# Fitting an antibody to a mixed acetyltransferase surface

How does a binder cover a surface where acidic, basic and hydrophobic side chains lie side by side? A charge that suits one neighbour may repel the next, and burying a polar group costs energy unless it finds a partner. This is the problem posed by our target, a ribosomal-protein-alanine N-acetyltransferase from Roseobacteraceae. All structures and effects described here come from computational prediction, and no binding has been measured.

Target sequence: MTADQMAHIHAAAFVQERGWTADEFTQLLGQKFVHPFTTEGGFALTRTLAGESELLTLAVSPLFQRHGIARSLLATWLAAVRSEADVAFLEVAADNHAAIALYQSAGFTRSGLRKAYYARNDATAVDAVLMSHALTRG

Starting antibody Fv: VH: EVKLDETGGGLVQPGRPMKLSCVASGFSLFFDDLNWVRQSPEKGLEWVAQIHGQFGRAETYYSDSVKGRFTISRDDSKSSVYLQMNNLRAEDMGIYYCTSDRFHRLYWGQGTLVTVSA VL: DVVMTQTPLSLPVSLGDQASISCRSSQSVDDWDGDTYLHWYLQKPGQSPKLLIYKASNRYSGVPDRFSGSGSGTDFTLKISRVEAEDLGVYFCSQSRNYGYTFGGGTKLEIK

Folding the sequences together gives this model.
């Protein structure tokens, strides 16, 4: 999957936010601790360092939704980092109920909040929900 | 290695400006909220300013003691955050740390010393 | 502003002793959902602060299990079950519930 393809999928998946550009994906993919997980129609970008792994974004093309791709990408990520990280983290908009439910089903629990973090077109900002998943304990 | 490296500190006279820079290596600052925190013997650790990451409102926040005098900014293409300090005062003296905020936890740079002296 | 008060300011110990450091906030650093925004940092001599404990009781990756944190609301404690030489330095508590993070005044852990 190319950076151009990632930018296209991301823009199609995240209509309420600024889509990330192909140049931004190229920059991220060049970083030592960033690891993509890809499949047809979707990808996850992750960052693993200092014993912690973070989901930077998870994007699935609308054409491939309801095929379990997001769940599969999460499972692949968590399996890959279980031996090198103690905890996995993510942030998600509080109004993204579908994503929160998906992450909960994958074993993530709420671990915090950033108030009024995401801008919205209606000028009412939305909180960011912080979620975590404990991994291997040695 | 993952590092935050502050530069631009030094001796400055009261009322003069100074600009601090912080460069991240080994990771992107694209997702991180970034702060300046300073440390002095008299006041200990003090938060100075914050700038949100790309997914926030991209807003800036300042402590009351620096509001109107200091400006935080970022350049994600250079993995950098800046602090423009205008009209420096003796109470601004100290070690200035750049920090990355990951899930409410601060990861600190090495610090750069700012000395304000006539 | 949330004022963070640490006690003691100085804690002289012998190696192998237990140590206990208190942090009190002027208002609750928990949110309405029960999450706690209280963290502990260690600043060793000549170094910048480093994270030890986040959200009152969670050890950061690589932190030895002789460090433990507890508390909620306004009262928090950091304990070291058996002090080692590498533990010497200044301990800071911090709150991150709102913008404008605030820090305790520090507790210097030092040899008697």
């Amino acid at each position: 999957m190319t950076a151009d393809q990632m930018a296209h999928i991301h823009a199609a998946a995240f209509v309420q936010e600024r889509g990330w550009t192909a140049d931004e994906f190229t920059q991220l993919l060049g970083q030592k601790f960033v690891h993509p997980f890809t499949t047809e129609g979707g990808f996850a970008l992750t960052r693993t360092l200092a014993g912690e792994s973070e989901l930077l974004t998870l994007a699935v093309s609308p054409l491939f939704q309801r095929h379990g791709i997001a769940r599969s990408l999460l499972a692949t990520w968590l399996a890959a980092v279980r031996s090198e990280a103690d905890v996995a983290f993510l942030e998600v908009a509080a109004d993204n109920h579908a994503a929160i439910a998906l992450y909960q089903s994958a074993g993530f629990t709420r671990s915090g909040l950033r108030k009024a973090y995401y801008a919205r077109n209606d000028a009412t900002a939305v909180d960011a929900v912080l979620m975590s998943h404990a991994l291997t304990r040695g | 290695e993952v590092k935050l490296d502050e530069t631009g500190g030094g001796l400055v006279q009261p009322g003069r400006p100074m600009k601090l820079s912080c460069v991240a290596s080994g990771f992107s600052l694209f997702f991180d909220d970034l702060n300046w925190v300073r440390q002095s013997p008299e006041k200990g650790l003090e938060w100075v300013a914050q700038i949100h990451g790309q997914f926030g409102r991209a807003e800036t926040y300042y402590s009351d003691s620096v509001k109107g005098r200091f400006t935080i900014s970022r350049d994600d293409s250079k993995s950098s955050v800046y602090l423009q300090m205008n009209n420096l005062r003796a109470e601004d003296m100290g070690i200035y740390y750049c920090t990355s905020d990951r899930f409410h936890r601060l990861y600190w740079g090495q610090g750069t010393l700012v000395t304000v002296s006539a | 502003d949330v004022v963070m008060t640490q006690t003691p300011l100085s804690l002289p110990v012998s190696l192998g002793d237990q140590a206990s450091i208190s942090c009190r906030s002027s208002q609750s650093v928990d949110d309405w959902d029960g999450d706690t925004y209280l963290h502990w940092y260690l600043q060793k001599p000549g170094q910048s602060p480093k994270l030890l404990i986040y959200k009152a009781s969670n050890r950061y990756s690589g932190v030895p299990d002789r460090f433990s944190g507890s508390g909620s609301g306004t009262d928090f404690t950091l304990k070291i079950s058996r002090v080692e030489a590498e533990d010497l330095g200044v301990y800071f508590c911090s709150q991150s519930r709102n913008y404008g993070y605030t820090f305790g005044g520090g507790t210097k852990l030092e040899i008697k």

Binder residues are marked HC (heavy chain) or LC (light chain), numbered sequentially along each chain. Unmarked residues belong to the target. Each step is compared with the working design, the best found up to that point. Substitutions made together share their outcome, so explanations are inferences.

## Step 1: HC p.Gly26Arg and HC p.Tyr107Gln

Predicted affinity falls. HC Gly26, in CDR-H1, only grazes Phe33, whereas the arginine lies against Lys32 and brings two positive charges together. In CDR-H3, glutamine loses the hydrogen bond that HC Tyr107 makes to Glu52. Repulsion and the missing bond may both contribute, and the starting Fv remains the working design.

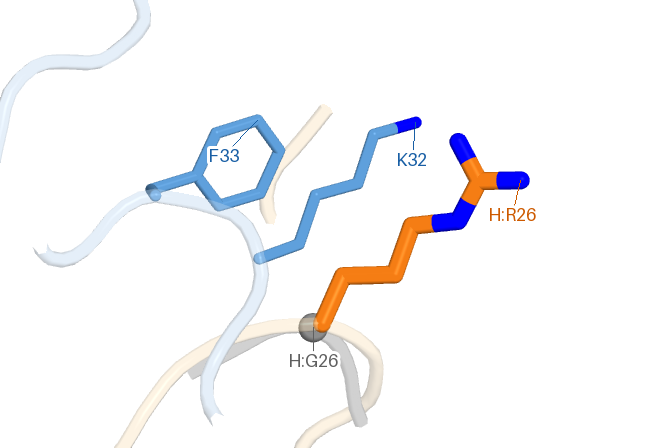
HC p.Gly26Arg beside Lys32 and Phe33, with the old side chain in gray, the new in orange and target residues in blue. These views use one predicted model apiece and draw its polar contacts as dashes; a bond that most other predictions lack is treated as absent in the text.

## Step 2: LC p.Asp33Ala and LC p.Tyr60Trp

This variant is a poorer predicted binder and is set aside. Alanine in CDR-L1 still touches Arg110 but cannot form the aspartate's salt bridge. In CDR-L2, LC Tyr60 rests on Glu52, while the larger tryptophan hardly reaches it. A bigger ring does not guarantee more contact.

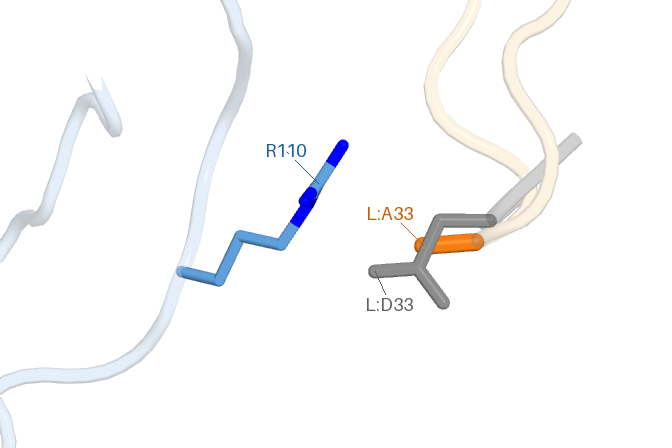
LC p.Asp33Ala with the target's Arg110.

## Step 3: HC p.Phe55Lys and HC p.Phe103His

Predicted affinity rises, and both substitutions enter the working design. Lysine in CDR-H2 keeps the phenylalanine's packing on Trp20 and Tyr118. In CDR-H3, HC Phe103 sits among Phe89, Leu90 and Leu130, but also against the acidic Glu54 and Glu91. Histidine retains the hydrophobic contacts and hydrogen-bonds to both glutamates, so a polar ring plausibly suits this mixed pocket.

The bond from HC Tyr107 to Glu52 disappears here, which suggests that it is dispensable.

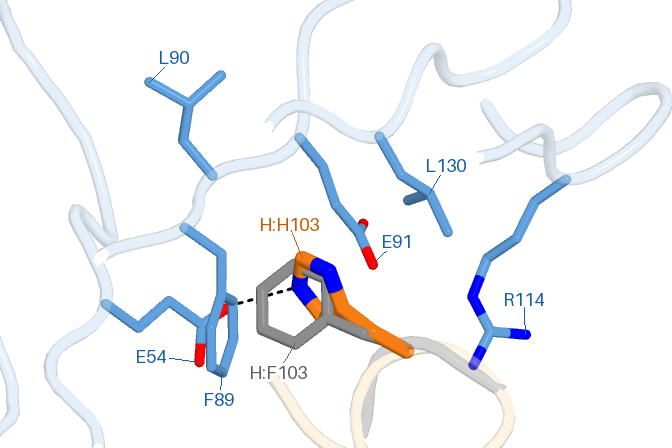
HC p.Phe103His among Glu54, Phe89, Leu90, Glu91, Arg114 and Leu130.

## Step 4: HC p.Arg102Lys and HC p.Tyr107Ser

The pair lowers predicted affinity and is dropped. HC Arg102, in CDR-H3, lies on Leu49 and Phe89 and forms a salt bridge with Glu54. Lysine pairs with Glu52 instead and loses that packing, while staying close to the like-charged Arg47. HC Tyr107 has only a marginal contact with Ala50 for serine to lose. Arginine's broad, flat end may therefore matter along with its charge.

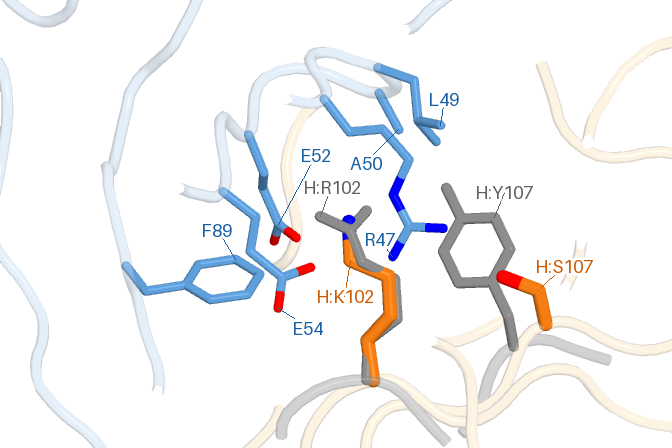
HC p.Arg102Lys and HC p.Tyr107Ser near Arg47, Leu49, Ala50, Glu52, Glu54 and Phe89.

## Step 5: HC p.Phe27Ser and LC p.Ser61Glu

The result is a poorer predicted binder, so the working design stands. Serine in CDR-H1 gains a hydrogen bond to Arg47, which the phenylalanine only brushes. In CDR-L2, however, LC Ser61 fits against Gly51 and bonds to Asp86, and glutamate does neither. A longer, negative side chain is probably a poor substitute for a small hydroxyl facing an acid.

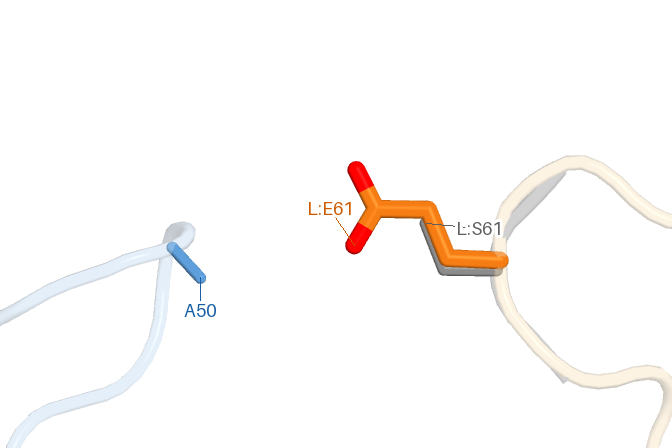
LC p.Ser61Glu near Ala50, with the old binder superimposed on the new pose.

## Step 6: HC p.Lys55Ile and LC p.Asn98Tyr

Predicted affinity falls, and neither substitution is kept. Isoleucine contacts Trp20 but misses Tyr118, whereas lysine and the original phenylalanine span both. Reach may thus count for more than hydrophobicity at HC position 55. In CDR-L3, tyrosine gives up the asparagine's faint contact with Lys115 and finds no lasting replacement.

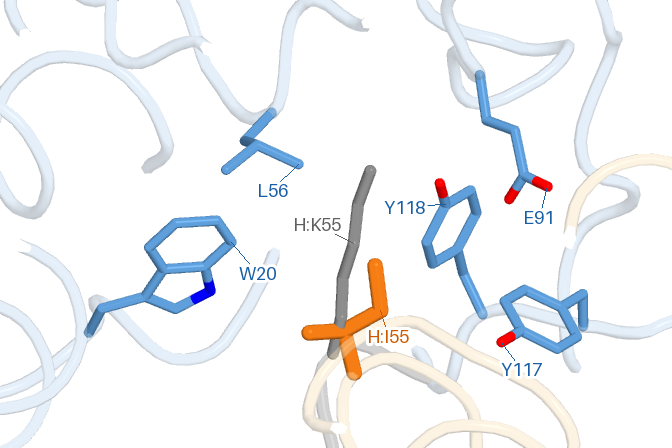
HC p.Lys55Ile with Trp20, Leu56, Glu91, Tyr117 and Tyr118.

## Step 7: HC p.His104Leu and LC p.Asp31Asn

Predicted affinity is essentially unchanged, and the working design stays as it is. Leucine in CDR-H3 trades the histidine's hydrogen bond to the Leu113 backbone for packing on Arg114 and Leu130. Asparagine in CDR-L1 loses the salt bridge to Arg110, and LC Asp35 loses its own as well. New packing may offset the lost polar contacts, or each may matter little.

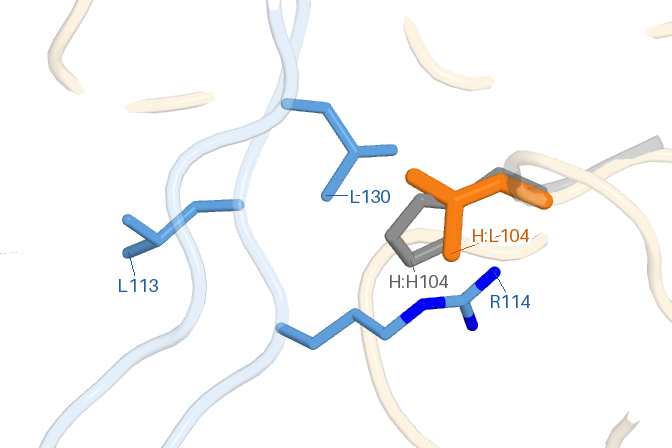
HC p.His104Leu beside Leu113, Arg114 and Leu130.

## Step 8: HC p.Gly56Leu and HC p.Arg102Ser

These substitutions give a poorer predicted binder and are discarded. Serine loses the arginine's packing on Leu49 and Phe89 and its salt bridge to Glu54. Relief from the nearby charge of Arg47 apparently does not compensate. In CDR-H2, leucine packs on Tyr117 and Tyr118, where glycine makes little contact, but neighbouring HC Arg57 loses its bonds to the backbone of Ala116 and Tyr117.

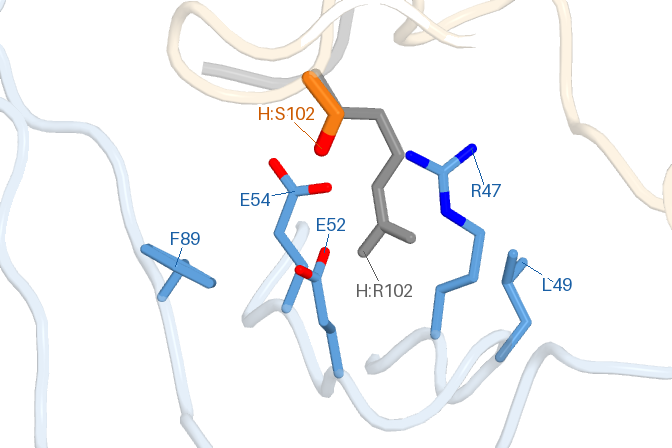
HC p.Arg102Ser with Arg47, Leu49, Glu52, Glu54 and Phe89.

## Step 9: HC p.Phe31Asn and HC p.His104Phe

Predicted affinity rises, making this the new working design. Phenylalanine at HC position 104 replaces the bond to the Leu113 backbone with packing on Gly112 and Leu130. Together with step 7, this suggests that the spot accepts hydrophobic side chains. In CDR-H1, asparagine keeps the old ring's contact with Trp20 but loses Leu28 and Leu56, so its contacts offer no clear reason for the gain.

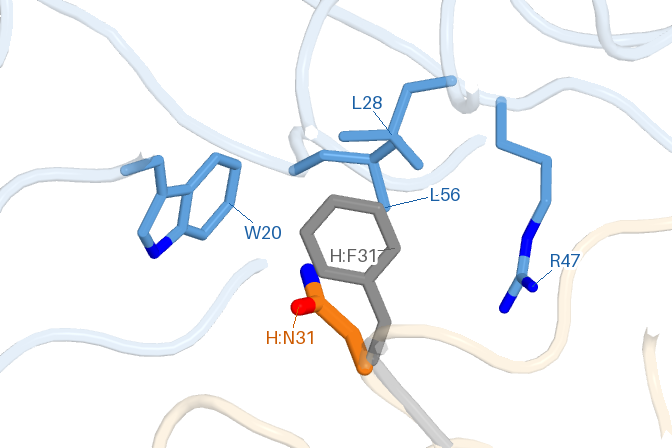
HC p.Phe31Asn with Trp20, Leu28, Arg47 and Leu56.

## Step 10: HC p.Gly53Val and LC p.Ser61Asn

Predicted affinity falls sharply, and the pair is rejected. Beforehand, the backbone of HC Gly53 in CDR-H2 bonds to Tyr117, while LC Ser61 meets Gly51 and Asp86. The variant has no reliable modelled pose, so its contacts cannot be read. Both substitutions enlarge small residues close to the target, which makes crowding a possible cause.

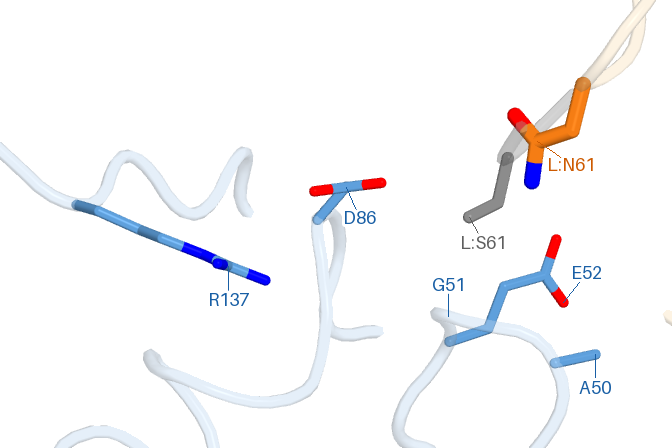
LC p.Ser61Asn with Ala50, Gly51, Glu52, Asp86 and Arg137.

## Step 11: HC p.Asp33Tyr and HC p.Arg57Gly

This is a poorer predicted binder, and it is not carried forward. HC Asp33, in CDR-H1, forms a salt bridge with Arg114 and a hydrogen bond with Tyr117. Tyrosine packs on both residues but makes neither bond, probably a poor exchange. Glycine also removes the contact between HC Arg57 and Ala119.

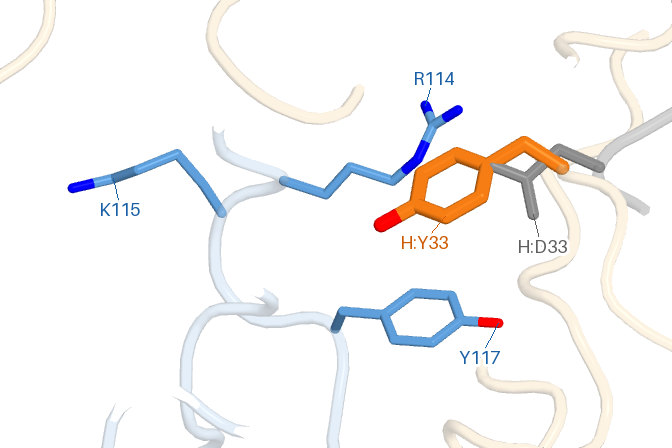
HC p.Asp33Tyr near Arg114, Lys115 and Tyr117.

## Step 12: HC p.Asp33Trp and HC p.Gly56Phe

A large drop in predicted affinity leaves the working design in place. Tryptophan touches Arg114 but forfeits the salt bridge and the hold on Tyr117. Phenylalanine reaches Glu91 and Ala128, where glycine only skims Tyr117, and HC Lys55 loses Tyr118. As in step 8, bulk at HC position 56 adds contacts while a neighbour loses its own, hinting at a disturbed loop.

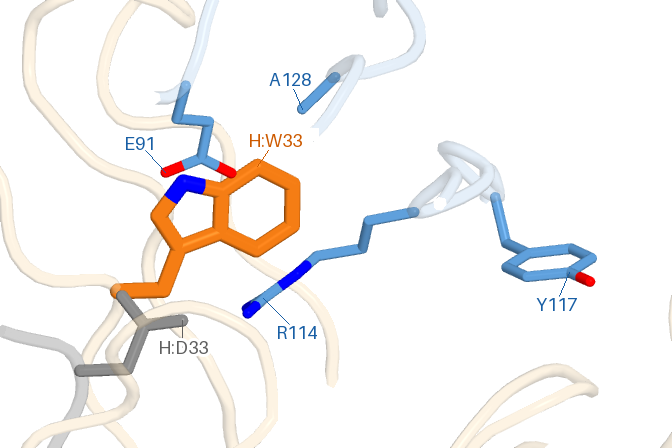
HC p.Asp33Trp with Glu91, Arg114, Tyr117 and Ala128.

## Step 13: HC p.Ser28Pro and LC p.Asp35Phe

The variant is a better predicted binder and becomes the working design. Proline in CDR-H1 keeps the serine's contact with Gln31 and backbone bond to Arg47, and adds packing on Leu28, Val34 and Arg47. Its ring may also stiffen the loop.

In CDR-L1, phenylalanine still covers Ser111 and Gly112 and lies against Arg110 in place of a salt bridge. LC Asp31 switches its salt bridge from Arg110 to Lys115. Charge pairing with Arg110 thus appears replaceable.

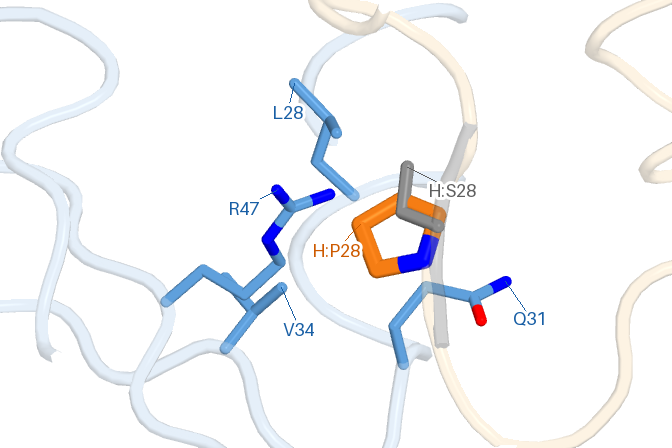
HC p.Ser28Pro among Leu28, Gln31, Val34 and Arg47.

## Step 14: HC p.Leu34Met and HC p.Leu106Phe

Predicted affinity rises, and both substitutions are kept. Neither position, in CDR-H1 and CDR-H3 respectively, makes a sustained target contact before or after, so any effect is presumably indirect. Elsewhere, HC Asp33 gains packing on Arg114, HC Lys55 bonds to the Glu91 backbone, and HC Asp32 is no longer close to the like-charged Glu54. Altered packing within the antibody may reposition the loops.

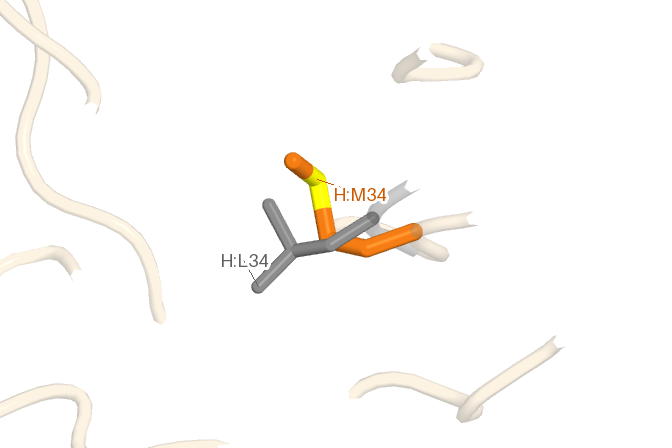
HC p.Leu34Met, with no target residue near enough to be drawn.

## Step 15: HC p.Arg57Leu and HC p.Asp101Asn

Predicted affinity falls, and the pair is left out. Leucine contacts Arg18 instead of the arginine's partner, Ala119. Asparagine in CDR-H3 is about the size of aspartate but lacks its charge, and the salt bridge to Arg114 vanishes. HC Asp33 also loses packing on Arg114 and Tyr117, consistent with the two aspartates acting together.

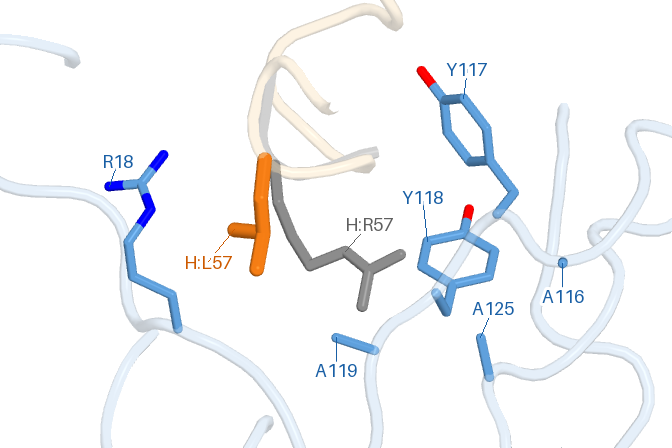
HC p.Arg57Leu with Arg18, Ala116, Tyr117, Tyr118, Ala119 and Ala125.

## The final design

The best design is that of step 14, which combines the substitutions of steps 3, 9, 13 and 14. It is a far better predicted binder than the starting Fv, and its interface is modelled with confidence.

Final sequence: VH: EVKLDETGGGLVQPGRPMKLSCVASGFPLFNDDMNWVRQSPEKGLEWVAQIHGQKGRAETYYSDSVKGRFTISRDDSKSSVYLQMNNLRAEDMGIYYCTSDRHFRFYWGQGTLVTVSA VL: DVVMTQTPLSLPVSLGDQASISCRSSQSVDDWDGFTYLHWYLQKPGQSPKLLIYKASNRYSGVPDRFSGSGSGTDFTLKISRVEAEDLGVYFCSQSRNYGYTFGGGTKLEIK

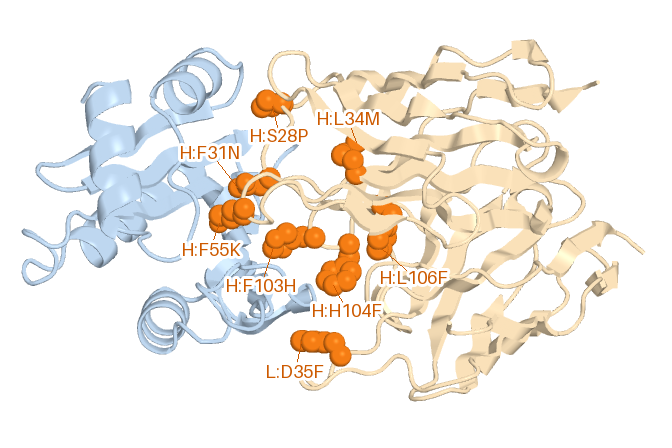
The final complex, with the target in pale blue, the binder in pale orange and side chains that differ from the start as orange spheres.

## What this target asks of a binder

The predictions favor acids at HC Asp33 and HC Asp101 facing Arg114, with HC Asp33 also bonding to Tyr117. HC Asp32 pairs with Arg47, while HC Arg102 and HC Arg105 supply positive charge near Glu52.

Around Phe89 and Leu130, they favor the rings of HC His103 and HC Phe104, although the histidine's bonds to the glutamates do not persist in the final model. HC position 55 appears to need enough reach for Tyr118, and lysine there also bonds to the target backbone. At the edges, HC Pro28 and LC Phe35 offer close packing, with HC Met34 and HC Phe106 possibly giving indirect support.

The modelled results argue against enlarging HC Gly53, HC Gly56 or LC Ser61, replacing HC Arg57 or HC Arg102, removing the acids at Arg114, or placing positive charge beside Lys32. Because every substitution comes with a partner, each of these preferences remains an inference.